Q: What chemical problem does this monooxygenase from Cupriavidus pose for a nanobody?

A: The site mixes small and hydrophobic residues with lysines and glutamates, so a binder must cover nonpolar surface while accommodating both charges. Every structure and binding effect here is inferred by computation, not observed.

Q: These are the sequences, each numbered sequentially rather than by an antibody scheme.

Target: MLAVVAQIKVKPGAEAEFEKVAAELVAASRQEKGCLEYTLWRTAETGLYAFTEKYRDADAVDAHRKSEHFRSIGKAMGAFMDGPPNVLRLSAI

Starting nanobody: QVQLVESGGGLVQAGGSLRLSCAASGSNVTLLSMGWYRQAPGKQRELVAVIIEVGRIRYADSVEGRSTISSDNAKNTVYLQLSSLKPEDTAVYYCNAVRYLDDTGLPTPDYWGQGTQVTVSS

In silico complex, binder last:
């Protein structure tokens, strides 16, 4: 079982549109066979968000990254991001 | 370096229209997105409209139906047509561009124009 935690800073003034686009990604990602969890979180800091994701295995992670919804919606989210995401890739103990 | 130059702002009466232009210049620039933000006095900057690579367009709810964003076939100029203007549309309008880092696929730091003033009189 593999997990991802990604922190994303969003440009001031783009929070609402980022949330709409990110919600599309969450919904599509939850329909993937190997995706066990996909959740977007607000933090206490305005404009700072986190994704938490869980996958059955490495093939499921690869399938997510190759998906049309990840590539298309990822570009849309990129327009609203304030710098690169901070990404942790995790294996269950 | 990418430079962004806005034009087309000015004073207009309520109900009127303006067309804003943003030209991006720089060598060998591949842009992920171009778009418009605005900031009214005493308010936070807010998104107005954006064109993302492959023709994906997003509008803020506050301007939906009253604005149209488009691009030149040269791909380095975007336009924002504002219509049915209201006094609350008074703001400095900023062009924003995001480019792609080729090797990493990550967005680079944003480019911003210096802004163009739109003033809508009642």

The first candidate changes Y to W at position 100 and D to W at 110, both in CDR3. Y100 grazes target K75, and D110 forms a salt bridge with target K11. Could this boost predicted binding?

A: No, it is predicted to reduce binding. No reliable pose emerges; added bulk or the lost bridge may be responsible.

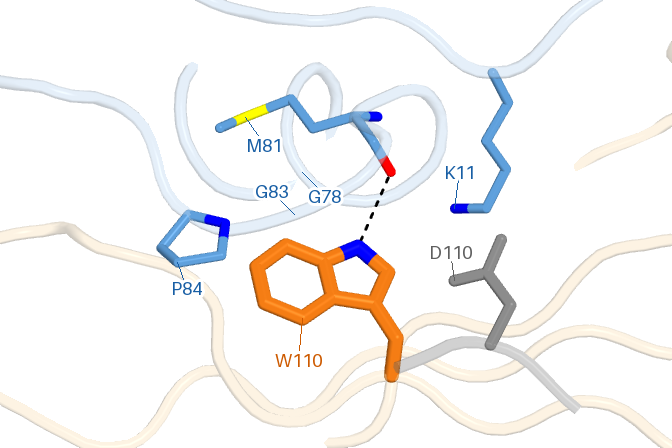
D to W at position 110 near target K11 and M81, with old side chain gray, new orange and target residues blue. These views use one predicted model apiece and draw its polar contacts as dashes; the description keeps to bonds found in a majority of the models.

Q: Would I to T at position 52 and L to R at 106 disrupt binding? I52, in CDR2, rests on target A76 and A79; L106, in CDR3, brushes target P84 and P85.

A: Yes, predicted binding suffers, and the pose is uncertain. Both changes put polar groups beside nonpolar surface, a plausible cost.

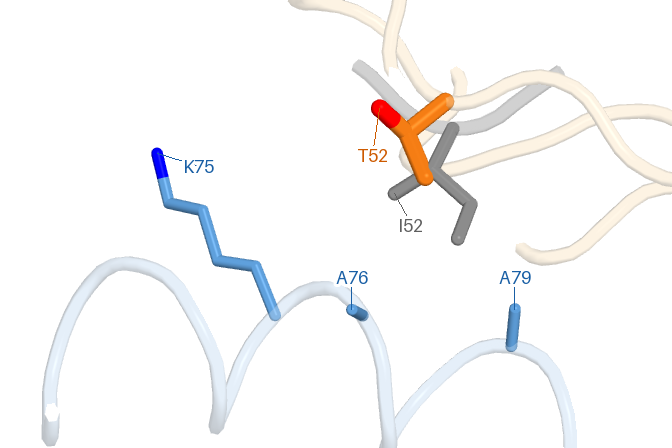
I to T at position 52, with target K75, A76 and A79.

Q: Do R to M at position 58 and T to E at 104 strengthen or weaken the complex? R58, in CDR2, lies against target V21 and F80 and pairs with E24; T104, in CDR3, has no lasting contact.

A: They strengthen it greatly in the prediction, making this the parent sequence. M58 gives up the salt bridge but covers target E17, K20, V21 and F80, while binder N96 gains a hydrogen bond to target K11. E104 makes no stable contact. Methionine may suit this hydrophobic patch better, though neither change is isolated.

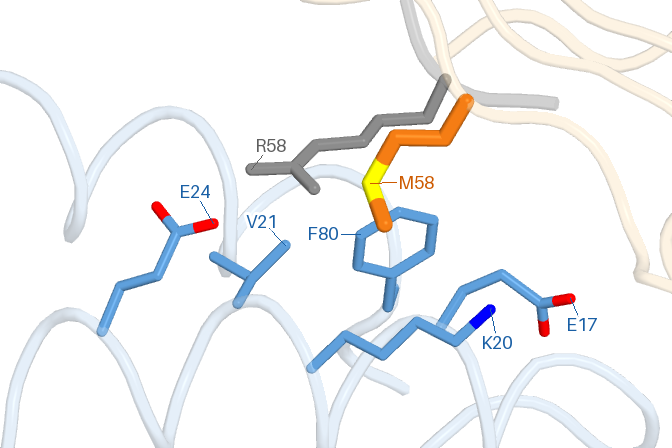
R to M at position 58, with target E17, K20, V21, E24 and F80.

Q: Could V to I at position 29 and E to P at 53 improve predicted binding? V29, in CDR1, stays off the target; E53, in CDR2, pairs with target K75.

A: Yes, they are expected to improve it, and both carry forward. I29 remains clear and P53 only grazes K75. Binder Y100 now hydrogen-bonds to K75's backbone and covers target G78, while binder L32 loses its contacts. That rearrangement may outweigh the lost bridge.

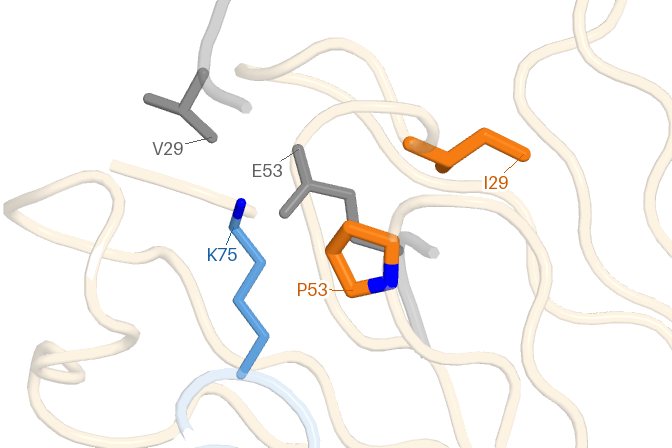
E to P at position 53 and V to I at 29, with target K75.

Q: Would L to D at position 32 and D to S at 110 disrupt binding? L32, in CDR1, is now off the target; D110 still pairs with target K11.

A: Yes, predicted binding falls sharply. S110 hydrogen-bonds to K11, D32 makes no lasting contact, and binder V98 leaves target A79. Either the lost charge pair or a disturbed CDR1 could be responsible.

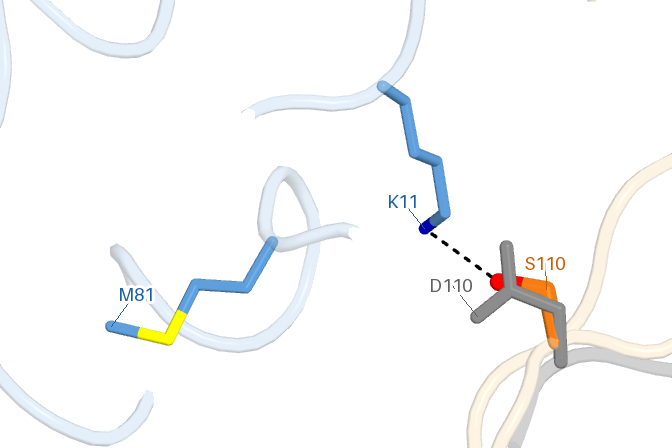
D to S at position 110, with target K11 and M81.

Q: Do P to E at position 53 and Y to D at 100 strengthen or weaken the complex? P53 brushes target K75; Y100 bonds to its backbone and covers G78.

A: The modelled complex is much weaker. Both acids form salt bridges with K75, but Y100's backbone bond and G78 contact vanish, as does binder L47's backbone bond to target G13. Exposed charge pairs seem a poor substitute.

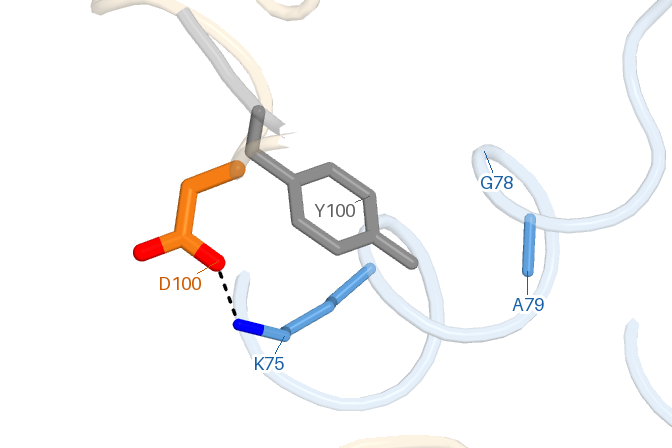
Y to D at position 100, with target K75, G78 and A79.

Q: Could V to Y at position 50, M to D at 58, G to N at 105 and D to Q at 110 boost predicted binding? V50 and M58 touch target F80, G105 skims G74, K75 and G78, and D110 pairs with K11.

A: No, they are predicted to reduce it greatly, leaving no dependable pose. Bulk and charge beside F80 are suspects, but the changes cannot be separated.

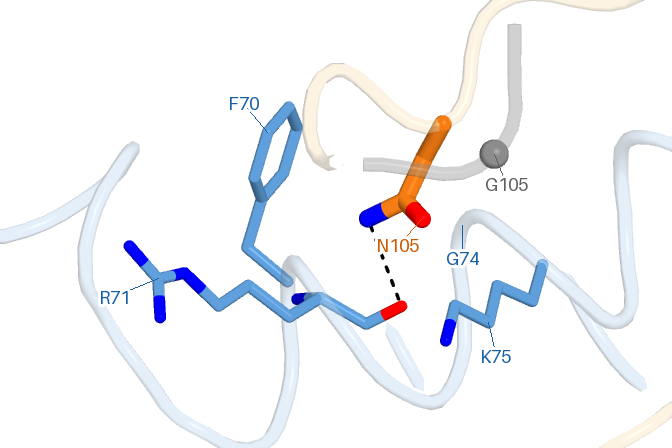
G to N at position 105, with target F70, R71, G74 and K75.

Q: Would I to V at position 52, D to P at 103, P to R at 109 and D to S at 110 disrupt binding? I52 touches target K75 and A76, D103 pairs with target R71, P109 is clear, and D110 pairs with K11.

A: No, predicted binding improves, and this becomes the parent sequence. V52 keeps both contacts, P103 sits free, R109 grazes target G83, and S110 hydrogen-bonds to K11. Binder Y37 reaches K11, and binder R56 and M58 reach A76, although M58 leaves E17 and V21. The fit may be better overall, and both salt bridges appear dispensable here.

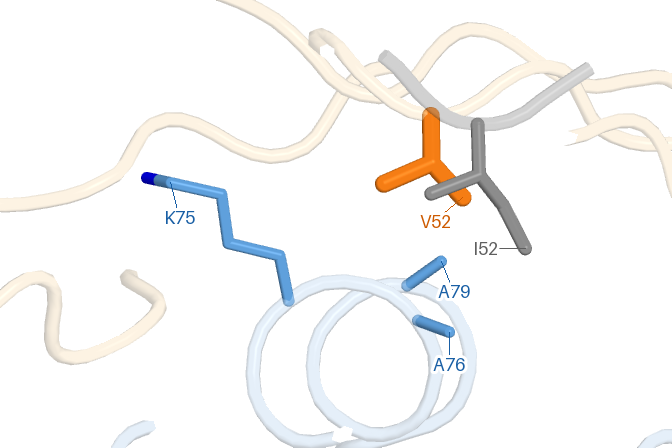
I to V at position 52, with target K75, A76 and A79.

Q: Do V to G at position 54 and Y to M at 100 strengthen or weaken the complex? V54, in CDR2, is off the target; Y100 bonds to the backbone of target K75 and A79.

A: They are predicted to weaken it. M100 lies against K75 and G78 without those bonds, and S110 loses its bond to target K11. G54 stays clear but may loosen the loop.

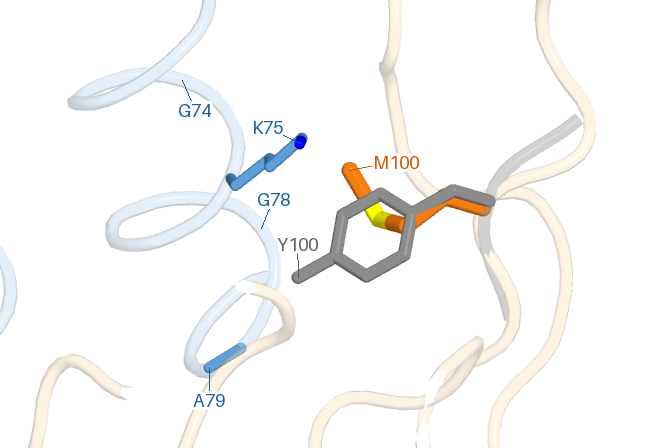
Y to M at position 100, with target G74, K75, G78 and A79.

Q: Could S to Q at position 33 and R to Y at 56 boost predicted binding? S33, in CDR1, touches target A79; R56, in CDR2, pairs with target E24 and touches A76.

A: No, computed binding drops steeply, with no trustworthy pose. Glutamine may crowd A79, and tyrosine cannot supply arginine's charge.

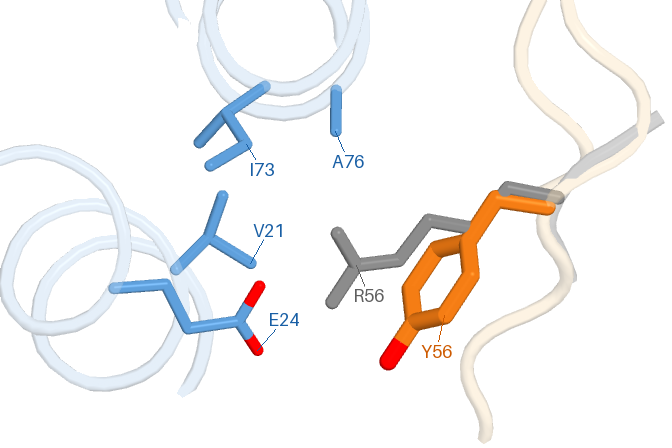
R to Y at position 56, overlaid on the parent's pose, with target V21, E24 and A76.

Q: Would S to W at position 33 and V to Y at 98, in CDR3, disrupt binding? Both old residues rest on target A79.

A: Yes, severely in the prediction, and the pose is unresolved. There is probably too little room for both aromatic side chains.

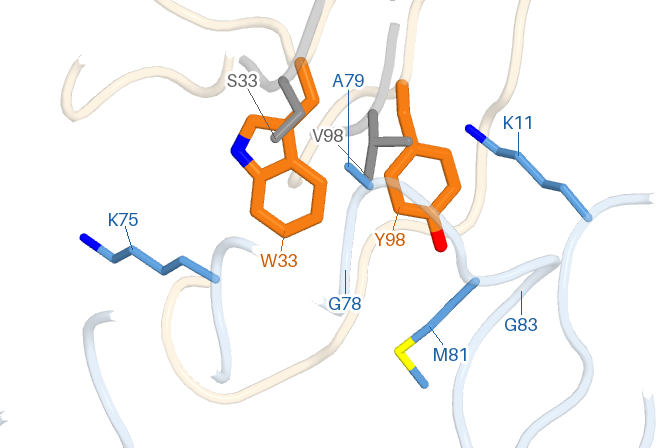
V to Y at position 98 and S to W at 33, with target G78, A79 and M81.

Q: Do L to F at position 31 and V to L at 52 strengthen or weaken the complex? L31, in CDR1, is clear; V52 touches target K75 and A76.

A: The computed complex weakens. F31 stays clear and L52 keeps both contacts, but binder R56 leaves A76. Leucine's shape may displace it, though the evidence is thin.

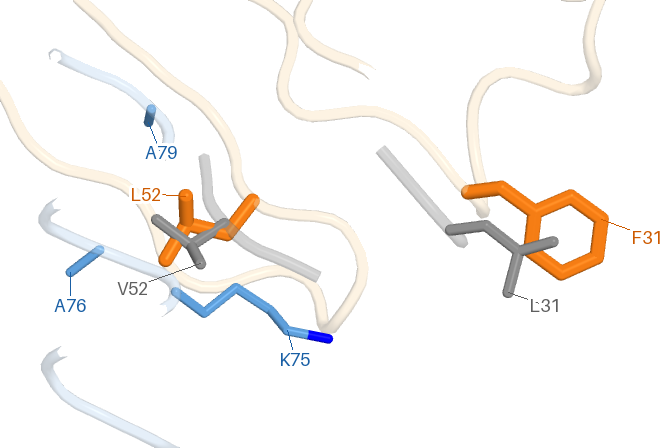
V to L at position 52 and L to F at 31, with target K75, A76 and A79.

Q: Could R to K at position 99, Y to M at 100, P to V at 107 and R to K at 109 boost predicted binding? Within CDR3, R99 is clear, Y100 bonds to the target backbone, P107 covers target G78 and M81, and R109 skims G83.

A: No, binding is expected to stay about level, so the parent sequence stands. M100 touches only target K75, V107 grazes P84, and neither new lysine engages. Binder E104 reaches target R65 and K66, perhaps compensating despite nearby target D62.

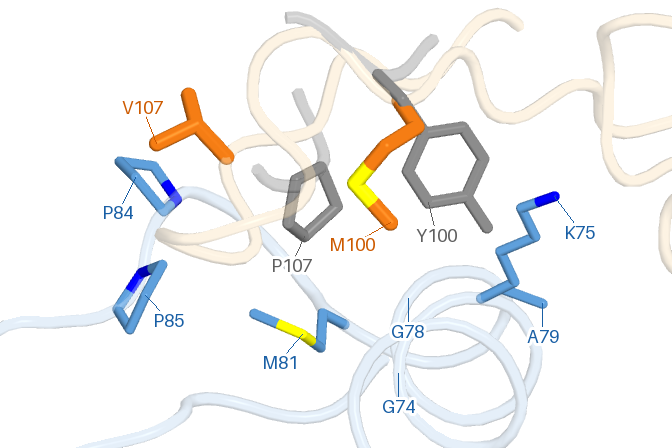
Y to M at position 100 and P to V at 107, with target K75, G78, M81 and P84.

Q: Would L to D at position 32 and Y to M at 100 disrupt binding? L32 has no lasting contact; Y100 bonds to target K75 and A79.

A: Yes, predicted binding drops heavily. M100 touches only K75, and D32 stays clear. Both candidates with D32 fare very poorly, whereas M100 and S110 are tolerated elsewhere. That suggests L32 supports the binder's own structure, which target contacts cannot show.

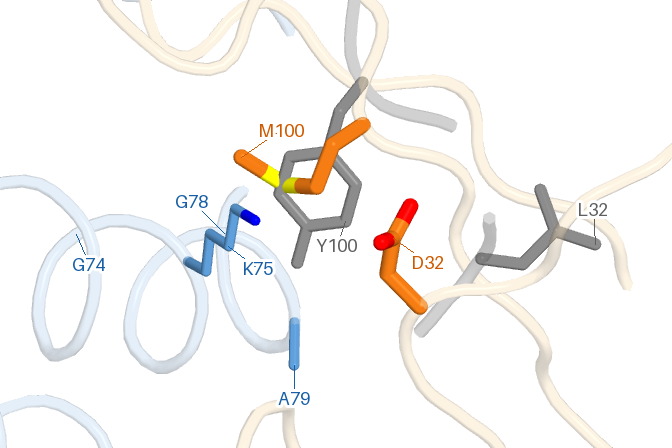
Y to M at position 100 and L to D at 32, with target K75, G78 and A79.

Q: Do N to G at position 96 and P to I at 107 strengthen or weaken the complex? N96, at CDR3's base, hydrogen-bonds to target K11; P107 covers G78 and M81.

A: They weaken it greatly in the model. Neither replacement holds a contact, and binder Y100 loses its bond to target A79. CDR3 may lose both an anchor and some rigidity.

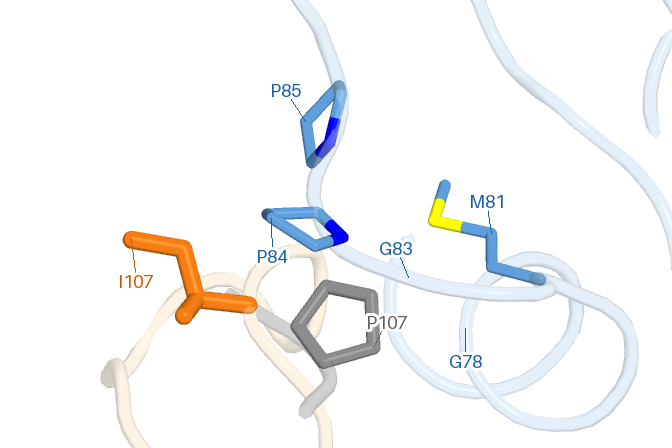
P to I at position 107, with target G78, M81, P84 and P85.

Q: Could S to W at position 33, N to Q at 96, V to H at 98 and R to H at 109 boost predicted binding? S33 and V98 touch target A79, N96 bonds to K11, and R109 brushes G83.

A: No, they are expected to reduce it sharply, and no convincing pose appears. Crowding at A79 is again plausible.

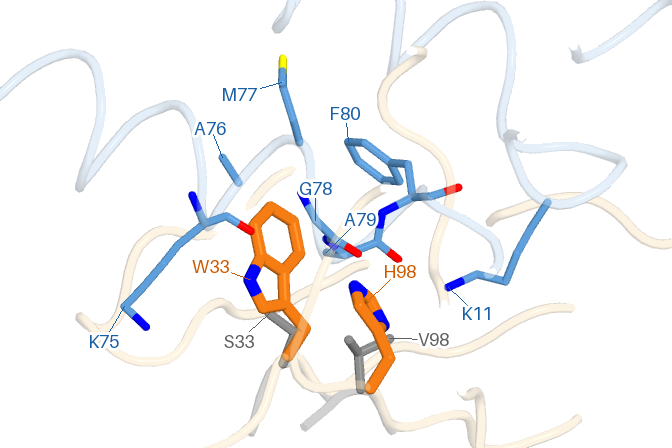
S to W at position 33 and V to H at 98, overlaid on the parent's pose, with target G78, A79 and F80.

Q: Which design is best overall?

A: The candidate that introduces V52, P103, R109 and S110 while retaining I29, P53, M58 and E104. Its predicted binding far exceeds the starting design's, and its modelled interface is confident.

Final nanobody: QVQLVESGGGLVQAGGSLRLSCAASGSNITLLSMGWYRQAPGKQRELVAVIVPVGRIMYADSVEGRSTISSDNAKNTVYLQLSSLKPEDTAVYYCNAVRYLDPEGLPTRSYWGQGTQVTVSS

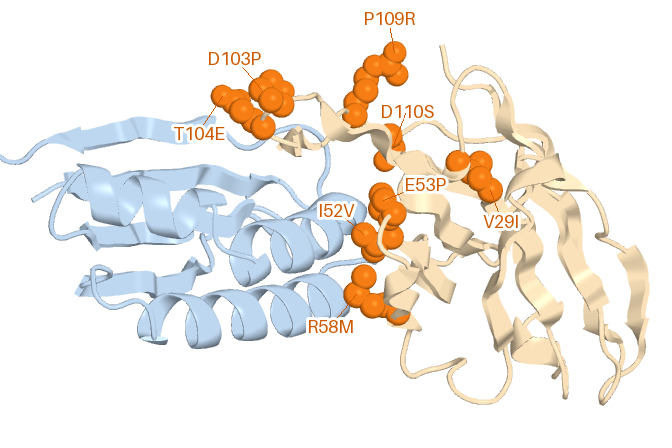
The final complex, target pale blue and binder pale orange, with changed side chains as orange spheres.

Q: What does this target want from a binder?

A: The predictions favor nonpolar L47, V50 and M58 around target F80, compact V52 against target A76, and small S33 and V98 against target A79. Binder Y100 bonds to the helix backbone and P107 covers target G78 and M81, though a reworked CDR3 can do without both. Target K11 suits polar N96 and S110 alongside aromatic Y37 and W112. Binder R56 and D61 retain salt bridges with target E24 and K20.

The predictions disfavor bulk beside target A79, aspartate at binder position 32, and trading close packing and backbone bonds for salt bridges to target K75. Because the changes come in groups, each preference remains an inference.